The binder covers a surface of bacterial dihydrofolate reductase where two helical stretches and their neighboring loops present hydrophobic side chains among arginines and lysines. All the structures and binding effects we discuss are computed, and none is measured.

Target sequence: MTTSKKPRLTLVAAMAANRTIGIENRLPWRLPEDLKHFKAVTLGKPVVMGRKTWDSIGRPLPGRRNIVVTRQQGWRAEGAEAAHSLDEALALAGDVEEVCLIGGAELYRQAMARADKLCLTEIAQPFDGDAHFPAFAAEDWREAAREAAVGAGGLAYAFVEYLRR

Starting minibinder, 75 residues: QSAAQERAVYRRVLGWALLFAKERKDPKAVRLAEKTARDFDKSGESGGLRAKGFAFVKSQFPDIPDSDIDLNLDF

Backbone model:
Amino acid sequence: MTTSKKPRLTLVAAMAANRTIGIENRLPWRLPEDLKHFKAVTLGKPVVMGRKTWDSIGRPLPGRRNIVVTRQQGWRAEGAEAAHSLDEALALAGDVEEVCLIGGAELYRQAMARADKLCLTEIAQPFDGDAHFPAFAAEDWREAAREAAVGAGGLAYAFVEYLRR
Amino acid sequence: QSAAQERAVYRRVLGWALLFAKERKDPKAVRLAEKTARDFDKSGESGGLRAKGFAFVKSQFPDIPDSDIDLNLDF
């Protein structure tokens, strides 16, 4: 009998106070501290993303396996592995300790019931947007860590980890 | 890196510059970023776009640390 464990599924996102994660495939804020944090959290781990998120980043994220979920048959890009469902993407990631789902909104919604950890940057003000992180309940998620700060540009935020109860 | 990927990264950097111009309430910088993006979208320009993106941000916003520009290019 194998003793291999299923990889942890971590949702990684930055969101505004109203849960906005983007507008027109861009972030509505400038927060280099979050880009540094995102790199630190994800480096060395497989990252799973939707095709719109791949397009907005514009290139493979270095030092990470880039797995892109798309319904488009025949889609391919240099530096990416293609998958056609969240299940296929997680299977492609293989026998690893952790897989990071990095967006977008539809994949976060699909993955919420399966996620083991939420690694969120919570920005302390609302922003208008067309994409949102799914609502999640405190009865399902325990706050395990919180580090609050103010960015160099004055934007208040916190790095927050939630573990499934 | 493919030419398409180099173009996509540069386009993202122009979008970032537009956001920063709006944060500073600098309408001339907003118009320049928008025009640069429109002209780029119509062109087939390739090659040297990493350096061009860095230079564009640096010339418009000399107070942004080089490391922040590099991070936006390669996170």
């Amino acid at each position: 009998m194998t003793t291999s464990k299923k990889p942890r599924l971590t949702l990684v996102a930055a969101m505004a106070a109203n849960r906005t994660i983007g507008i027109e495939n861009r972030l509505p804020w400038r927060l280099p501290e979050d880009l540094k944090h995102f790199k630190a959290v994800t480096l060395g781990k497989p990252v799973v993303m939707g095709r719109k998120t791949w397009d907005s980043i514009g290139r493979p994220l270095p030092g990470r396996r880039n797995i892109v979920v798309t319904r488009q048959q025949g889609w391919r890009a240099e530096g990416a592995e293609a998958a056609h469902s969240l299940d296929e993407a997680l299977a492609l990631a293989g026998d690893v300790e952790e897989v990071c789902l990095i967006g977008g909104a539809e994949l976060y919604r699909q993955a919420m019931a399966r996620a083991d950890k939420l690694c969120l940057t919570e920005i302390a003000q609302p922003f208008d947007g067309d994409a949102h992180f799914p609502a999640f309940a405190a009865e399902d998620w325990r706050e395990a860590a919180r580090e609050a700060a103010v960015g160099a540009g004055g934007l208040a935020y916190a790095f927050v980890e939630y573990l499934r109860r | 890196q493919s030419a398409a990927q180099e173009r996509a990264v540069y386009r993202r950097v122009l979008g970032w510059a537009l956001l920063f111009a709006k944060e500073r309430k600098d309408p001339k910088a907003v118009r320049l970023a928008e025009k640069t993006a429109r002209d780029f979208d119509k062109s087939g320009e390739s090659g040297g776009l990493r350096a061009k993106g860095f230079a564009f941000v640096k010339s418009q916003f000399p107070d942004i640390p080089d490391s922040d520009i590099d991070l936006n290019l390669d996170f």

Each variant makes replacements in the template, meaning the best binder so far.

Binder Asp74, in the C-terminal tail, forms a salt bridge with target Arg59. How does Asp74Asn change affinity?

Prediction: It probably lowers it, so the template stays. Asn74 cannot be placed reliably. The amide has a similar shape but no charge, which suggests that the salt bridge matters.

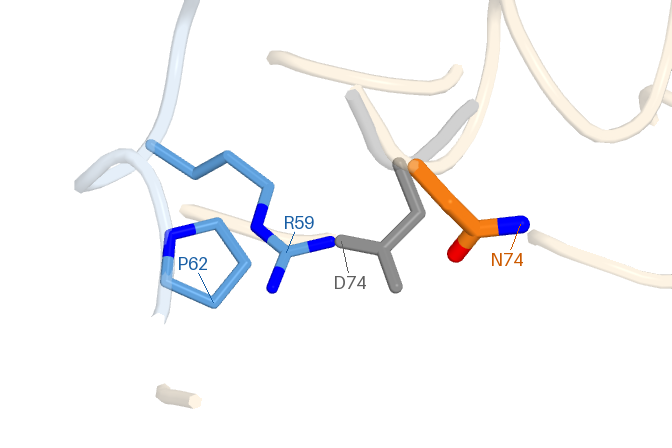
Asp74Asn is shown near target Arg59 and Pro62, with the old side chain gray, the new one orange and the target's residues blue. Only one of the repeated predictions is pictured each time, with dashes for its possible hydrogen bonds; the text follows the consensus of the predictions, so the two can differ.

In binder helix 1, Gln5 lies against target Arg59 and hydrogen-bonds to the Glu78 backbone, while Arg12 touches target Ile57 and bonds to its backbone. Binder Ile64, in a loop, has no steady contact. Does Gln5Phe/Arg12Ile/Ile64Glu gain or lose affinity?

Prediction: It loses a great deal and is set aside. Its pose is uncertain. Removing hydrogen-bonding side chains may hurt, but we cannot single out one replacement.

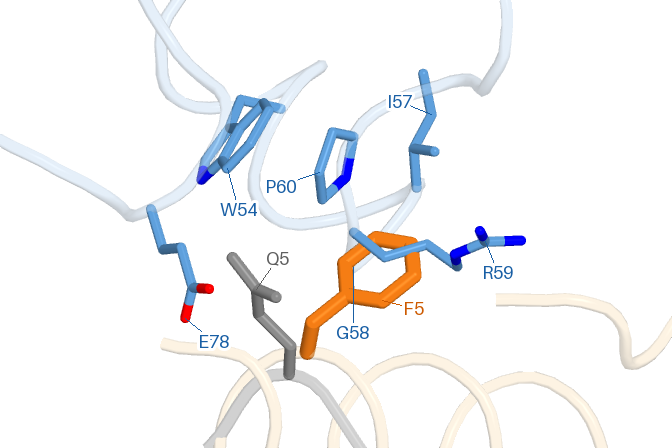
Gln5Phe is laid onto the template's pose near target Arg59 and Glu78.

Binder Asn72, in helix 4, only grazes target Leu35. Does Asn72Tyr undermine what the template does well?

Prediction: No, it builds on it and becomes the template. Tyr72 rests against target Pro32 and Leu35 and hydrogen-bonds to the Leu31 backbone, although binder Leu19 loses touch with target Arg30. The ring probably covers nonpolar surface that asparagine cannot reach.

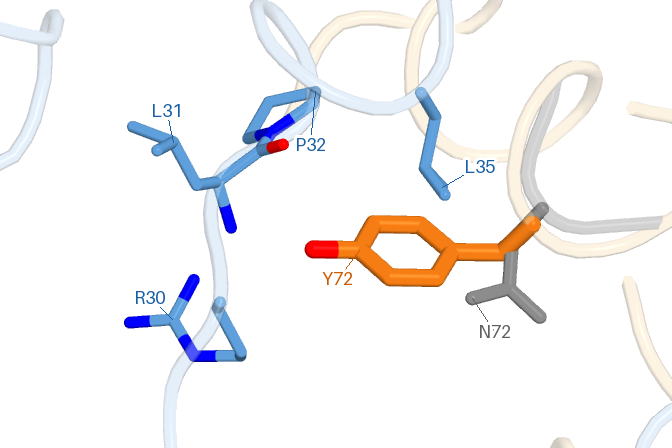
Asn72Tyr is shown with target Leu31, Pro32 and Leu35.

The binder's terminal Phe75 nestles among target Leu35, Phe38, Ile57 and Leu61, and its backbone hydrogen-bonds to target Arg64. Would you keep Phe75Ile or drop it?

Prediction: Drop it; modelled binding suffers badly. No dependable pose emerges. Isoleucine is hydrophobic too, but its short, branched shape probably fills this pocket less well than a ring.

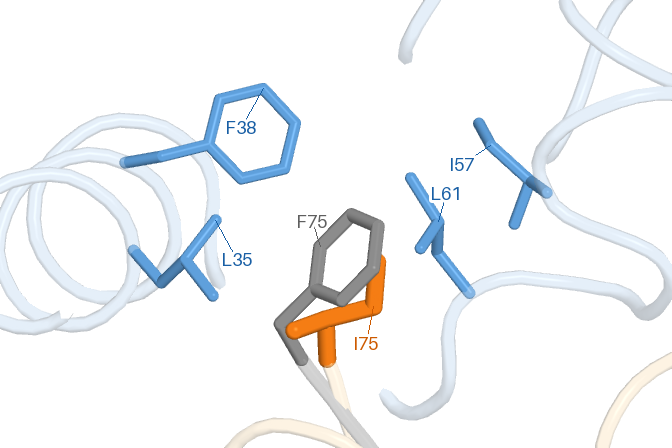
Phe75Ile is shown among target Leu35, Phe38, Ile57 and Leu61.

Stay with binder Phe75 in that hydrophobic pocket. How does Phe75Ala change affinity?

Prediction: It probably lowers it sharply, and phenylalanine stays. The new contacts are uncertain, but a methyl group would leave most of the ring's space empty.

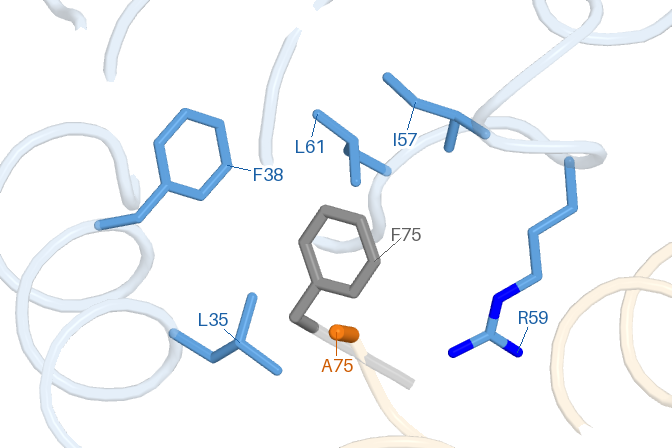
Phe75Ala is shown among target Leu35, Phe38, Ile57 and Leu61.

Binder Ser2, in the opening loop, brushes target Glu78. In helix 1, Arg12 now hydrogen-bonds to the backbone of target Ser56 and Ile57, and binder Gly15 has no steady partner. Does Ser2Lys/Arg12Phe/Gly15Gln gain or lose affinity?

Prediction: It loses heavily, and the template stands. With the replacements made together and none reliably placed, the cause remains open.

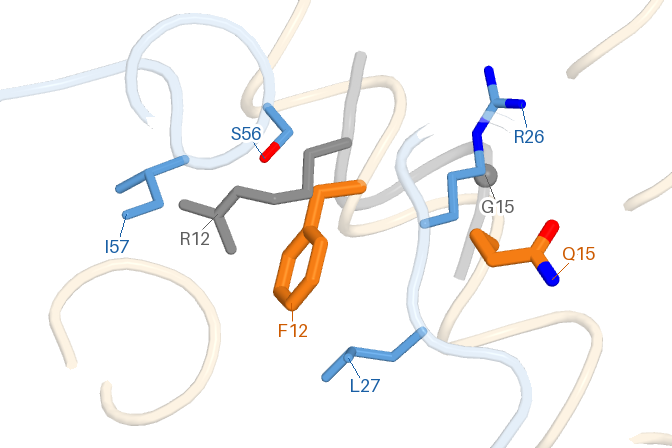
Arg12Phe and Gly15Gln are shown with target Arg26, Leu27, Ser56 and Ile57.

Further along binder helix 1 from the unengaged Gly15, Phe20 leans on target Arg30, and binder Glu23 forms a salt bridge with that arginine. Does Gly15Ala/Phe20Ile/Glu23Arg undermine the template's strengths?

Prediction: Yes, severely, so we leave it behind. The pose is unresolved. Turning an acid into an arginine beside target Arg30 plausibly causes repulsion, though that replacement is not tested alone.

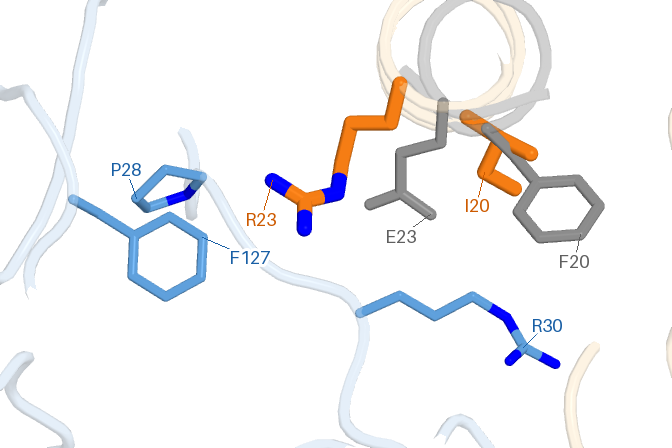
Glu23Arg and Phe20Ile are shown near target Pro28 and Arg30.

Binder Leu19, in helix 1, covers target Pro28 and Trp29. Binder Leu71, in helix 4, meets target Pro32, Leu35 and Lys36, and the tail's Asp74 pairs with target Arg59. Would you keep Leu19Asp/Leu71His/Asp74Gln or drop it?

Prediction: Drop it; expected binding is far weaker. We have no trustworthy pose, but making hydrophobic contacts polar and neutralizing a salt bridge could both contribute.

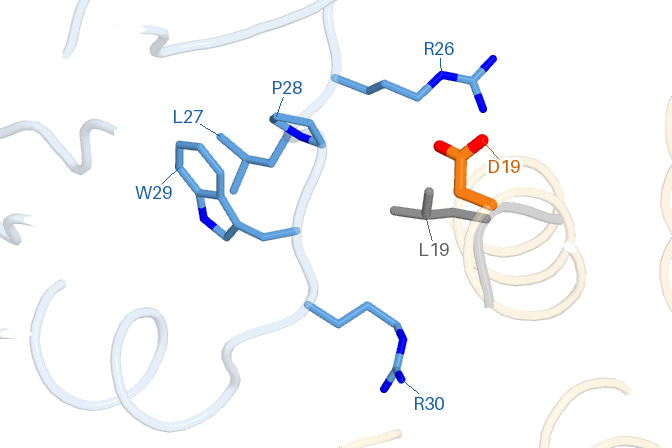
Leu19Asp is laid onto the template's pose beside target Pro28, Trp29 and Arg30.

Binder Gln5 still touches target Arg59 and the Glu78 backbone, while binder Leu19 and Asp74 have the partners just described. How does Gln5Met/Leu19Met/Asp74Ala change affinity?

Prediction: It probably lowers it greatly, so nothing carries forward. The new side chains cannot be located with confidence. Losing polar interactions around target Arg59 is one possible cause, which we cannot separate from the change at binder position 19.

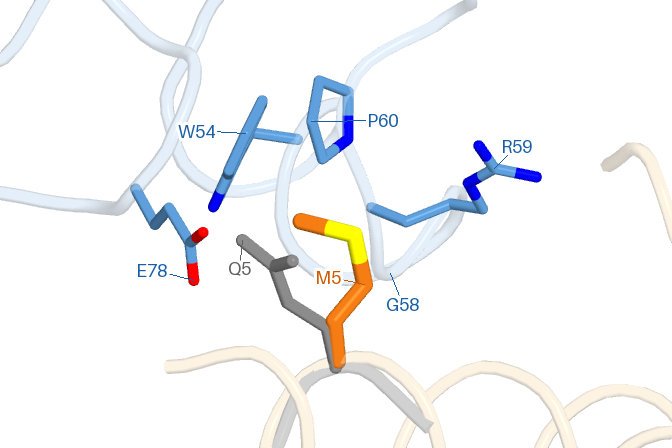
Gln5Met is laid onto the template's pose near target Gly58, Arg59 and Glu78.

Return to binder Ser2 and its faint contact with target Glu78. Does Ser2Tyr gain or lose affinity?

Prediction: It loses a lot, and serine stays. Tyr2 likewise only skims target Glu78, and binder Tyr72 gains contact with target Arg30. These contacts do not explain the loss.

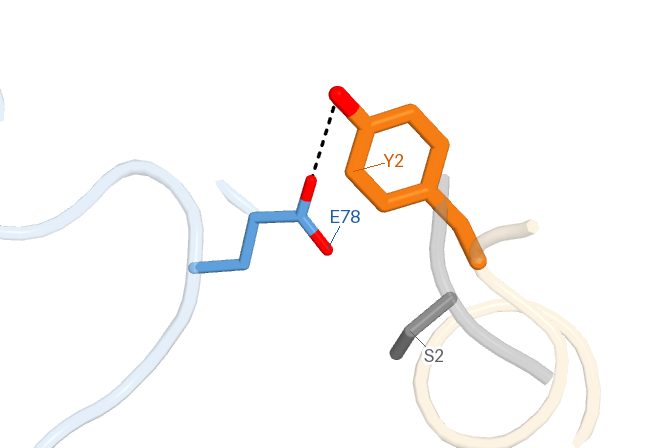
Ser2Tyr is shown beside target Glu78.

Binder Tyr72 sits against target Pro32 and Leu35 and bonds to the Leu31 backbone. Does Tyr72Trp undermine the template?

Prediction: Yes, modelled binding weakens, and we retain tyrosine. Trp72 trades those partners for target Arg30. Binder Asp68 and Leu71 lose target Pro32, binder Trp16 switches from target Arg30 to Leu35, and binder Arg12 settles against target Ile57. The larger ring seems to disturb the surrounding fit.

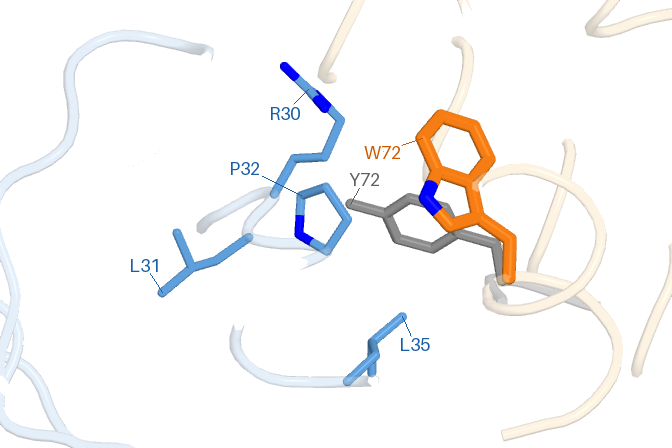
Tyr72Trp is shown with target Arg30, Leu31, Pro32 and Leu35.

Binder Gly15, in helix 1, makes no lasting contact with the target. Would you keep Gly15His or drop it?

Prediction: Keep it; computed binding improves, and this is our new template. His15 lies along target Arg26 and hydrogen-bonds to the Leu27 backbone. Binder Gln5 and Glu23 gain target Gly58 and Gly153, respectively, while binder Arg11 comes near the like-charged target Arg26. Histidine probably helps by reaching a loop that glycine leaves untouched.

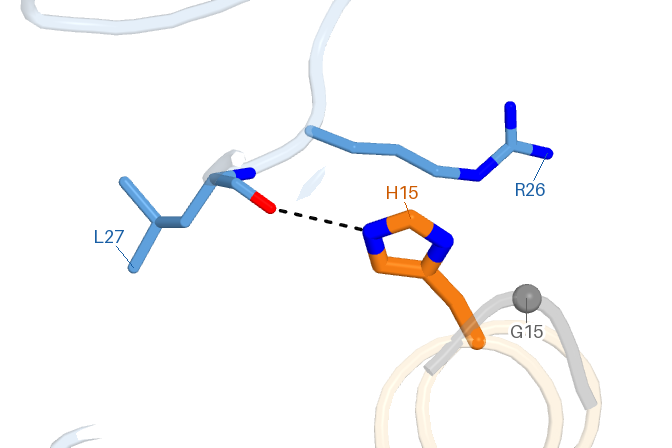
Gly15His is shown with target Arg26 and Leu27.

Binder Arg12 bonds to the backbone of target Ile57, binder Phe20 rests on target Arg30, and binder Asp68, in helix 4, just reaches target Pro32. How does Arg12Met/Phe20Ile/Asp68Glu change affinity?

Prediction: It probably raises it greatly, and all three replacements enter the template. Met12 only grazes target Ser56 and Ile57, while binder Ile20 keeps the contact with target Arg30. Binder Glu68 forms a salt bridge with that arginine and lies against target Pro32.

Binder Leu19 and Glu23 also close against target Arg30, and binder Tyr72 hydrogen-bonds to it while releasing target Pro32. Binder Gln5 leaves target Gly58, and binder Arg50 is no longer near target Arg59. A fuller embrace of Arg30 and less charge repulsion may explain the gain, but no single replacement can claim it.

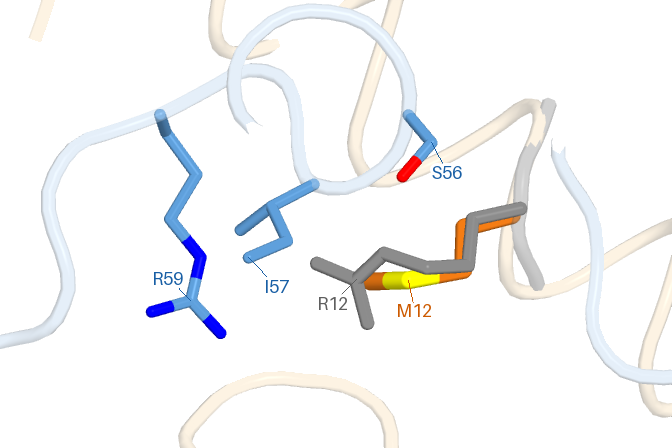
Arg12Met is shown with target Ser56, Ile57 and Arg59.

Binder Glu34, in helix 2, has no regular contact with the target. Does Glu34Lys gain or lose affinity?

Prediction: Neither; affinity is about the same, and the template stays. Lys34 finds no partner either, so this position is probably too remote for its charge to matter much.

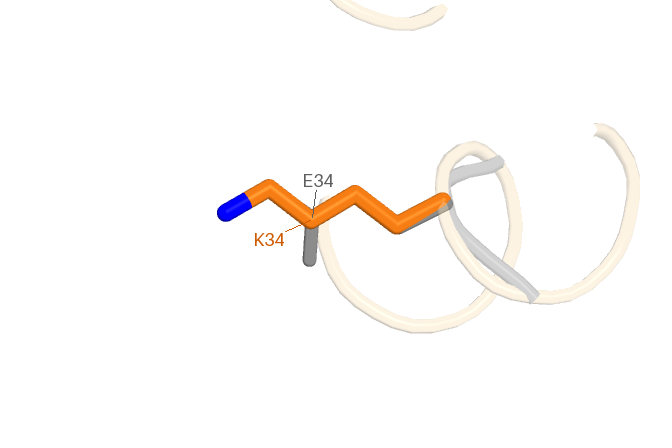
Glu34Lys is shown with no target residue close enough to draw.

Binder Arg11, in helix 1, holds its positive charge close to target Arg26. Does Arg11Thr undermine what the template does well?

Prediction: No, it keeps pace, though it is not carried forward. Thr11 makes only glancing contact with target Arg26. Perhaps the repulsion is mild, leaving little to gain by removing it.

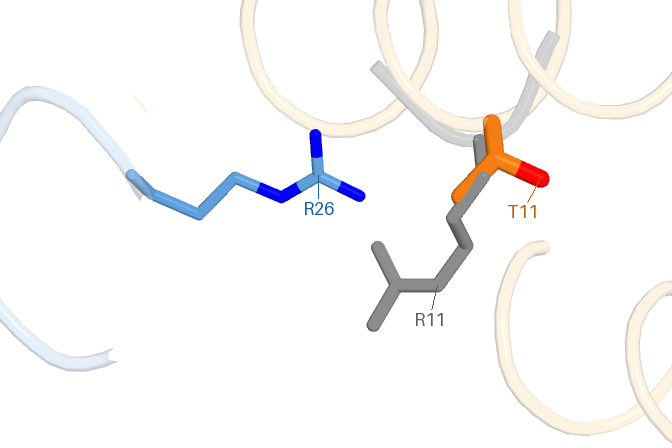
Arg11Thr is shown beside target Arg26.

Binder His15 touches target Arg26 and bonds to the Leu27 backbone. Would you keep His15Asp or drop it?

Prediction: Drop it; expected binding suffers. Asp15 still touches target Arg26 and adds a salt bridge, but the backbone bond disappears, as does the hydrogen bond from binder Tyr72 to target Arg30. The new charge pair apparently fails to repay those losses.

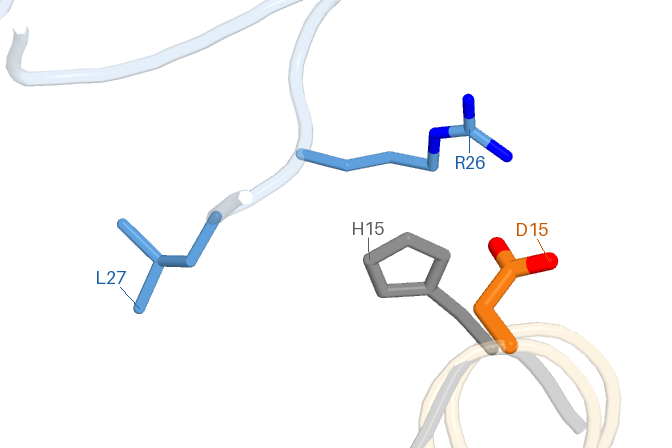
His15Asp is shown with target Arg26 and Leu27.

Binder Phe75 now contacts target Leu35, Phe38 and Leu61, with its backbone bonded to target Arg64. How does Phe75Met change affinity?

Prediction: It probably lowers it, and the template stands. Met75 keeps target Leu61 and Arg64 but loses Leu35 and Phe38. Binder Leu71 also loses target Leu35, and the backbone of binder Asp74 loses a hydrogen bond to target Lys39. A flexible chain seems to replace only part of the ring's surface.

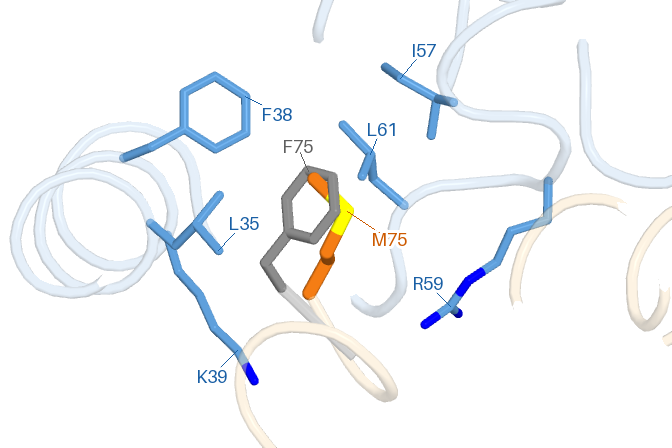
Phe75Met is shown among target Leu35, Phe38, Lys39 and Leu61.

The best design overall carries Arg12Met/Gly15His/Phe20Ile/Asp68Glu/Asn72Tyr and is predicted to bind far better than the start.

Final sequence: QSAAQERAVYRMVLHWALLIAKERKDPKAVRLAEKTARDFDKSGESGGLRAKGFAFVKSQFPDIPDSEIDLYLDF

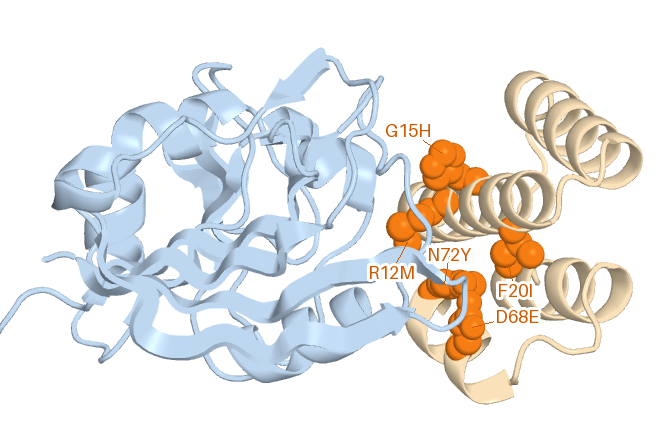
The whole final complex is shown with the target pale blue, the binder pale orange and the side chains that differ from the start as orange spheres.

So what does this target want from a binder? The predictions favor phenylalanine at binder position 75, against target Leu35, Phe38 and Leu61. They favor tyrosine at 72, combining nonpolar contact with a hydrogen bond, and histidine at 15, reaching the target's Leu27 backbone. Aspartate is preferred to asparagine at binder position 74, although its early salt bridge is absent from the final model.

With less certainty, because these positions change only in groups, the predictions favor surrounding target Arg30 with acids at binder positions 23 and 68 and hydrophobic side chains at 19 and 20. The same caution applies to keeping the binder's polar Gln5 and nonpolar Leu71.

They argue against nonaromatic replacements at binder position 75, tryptophan at 72, tyrosine at 2, and exchanging the hydrogen bond at 15 for a salt bridge. The charge changes tried at 11 and 34 make little predicted difference.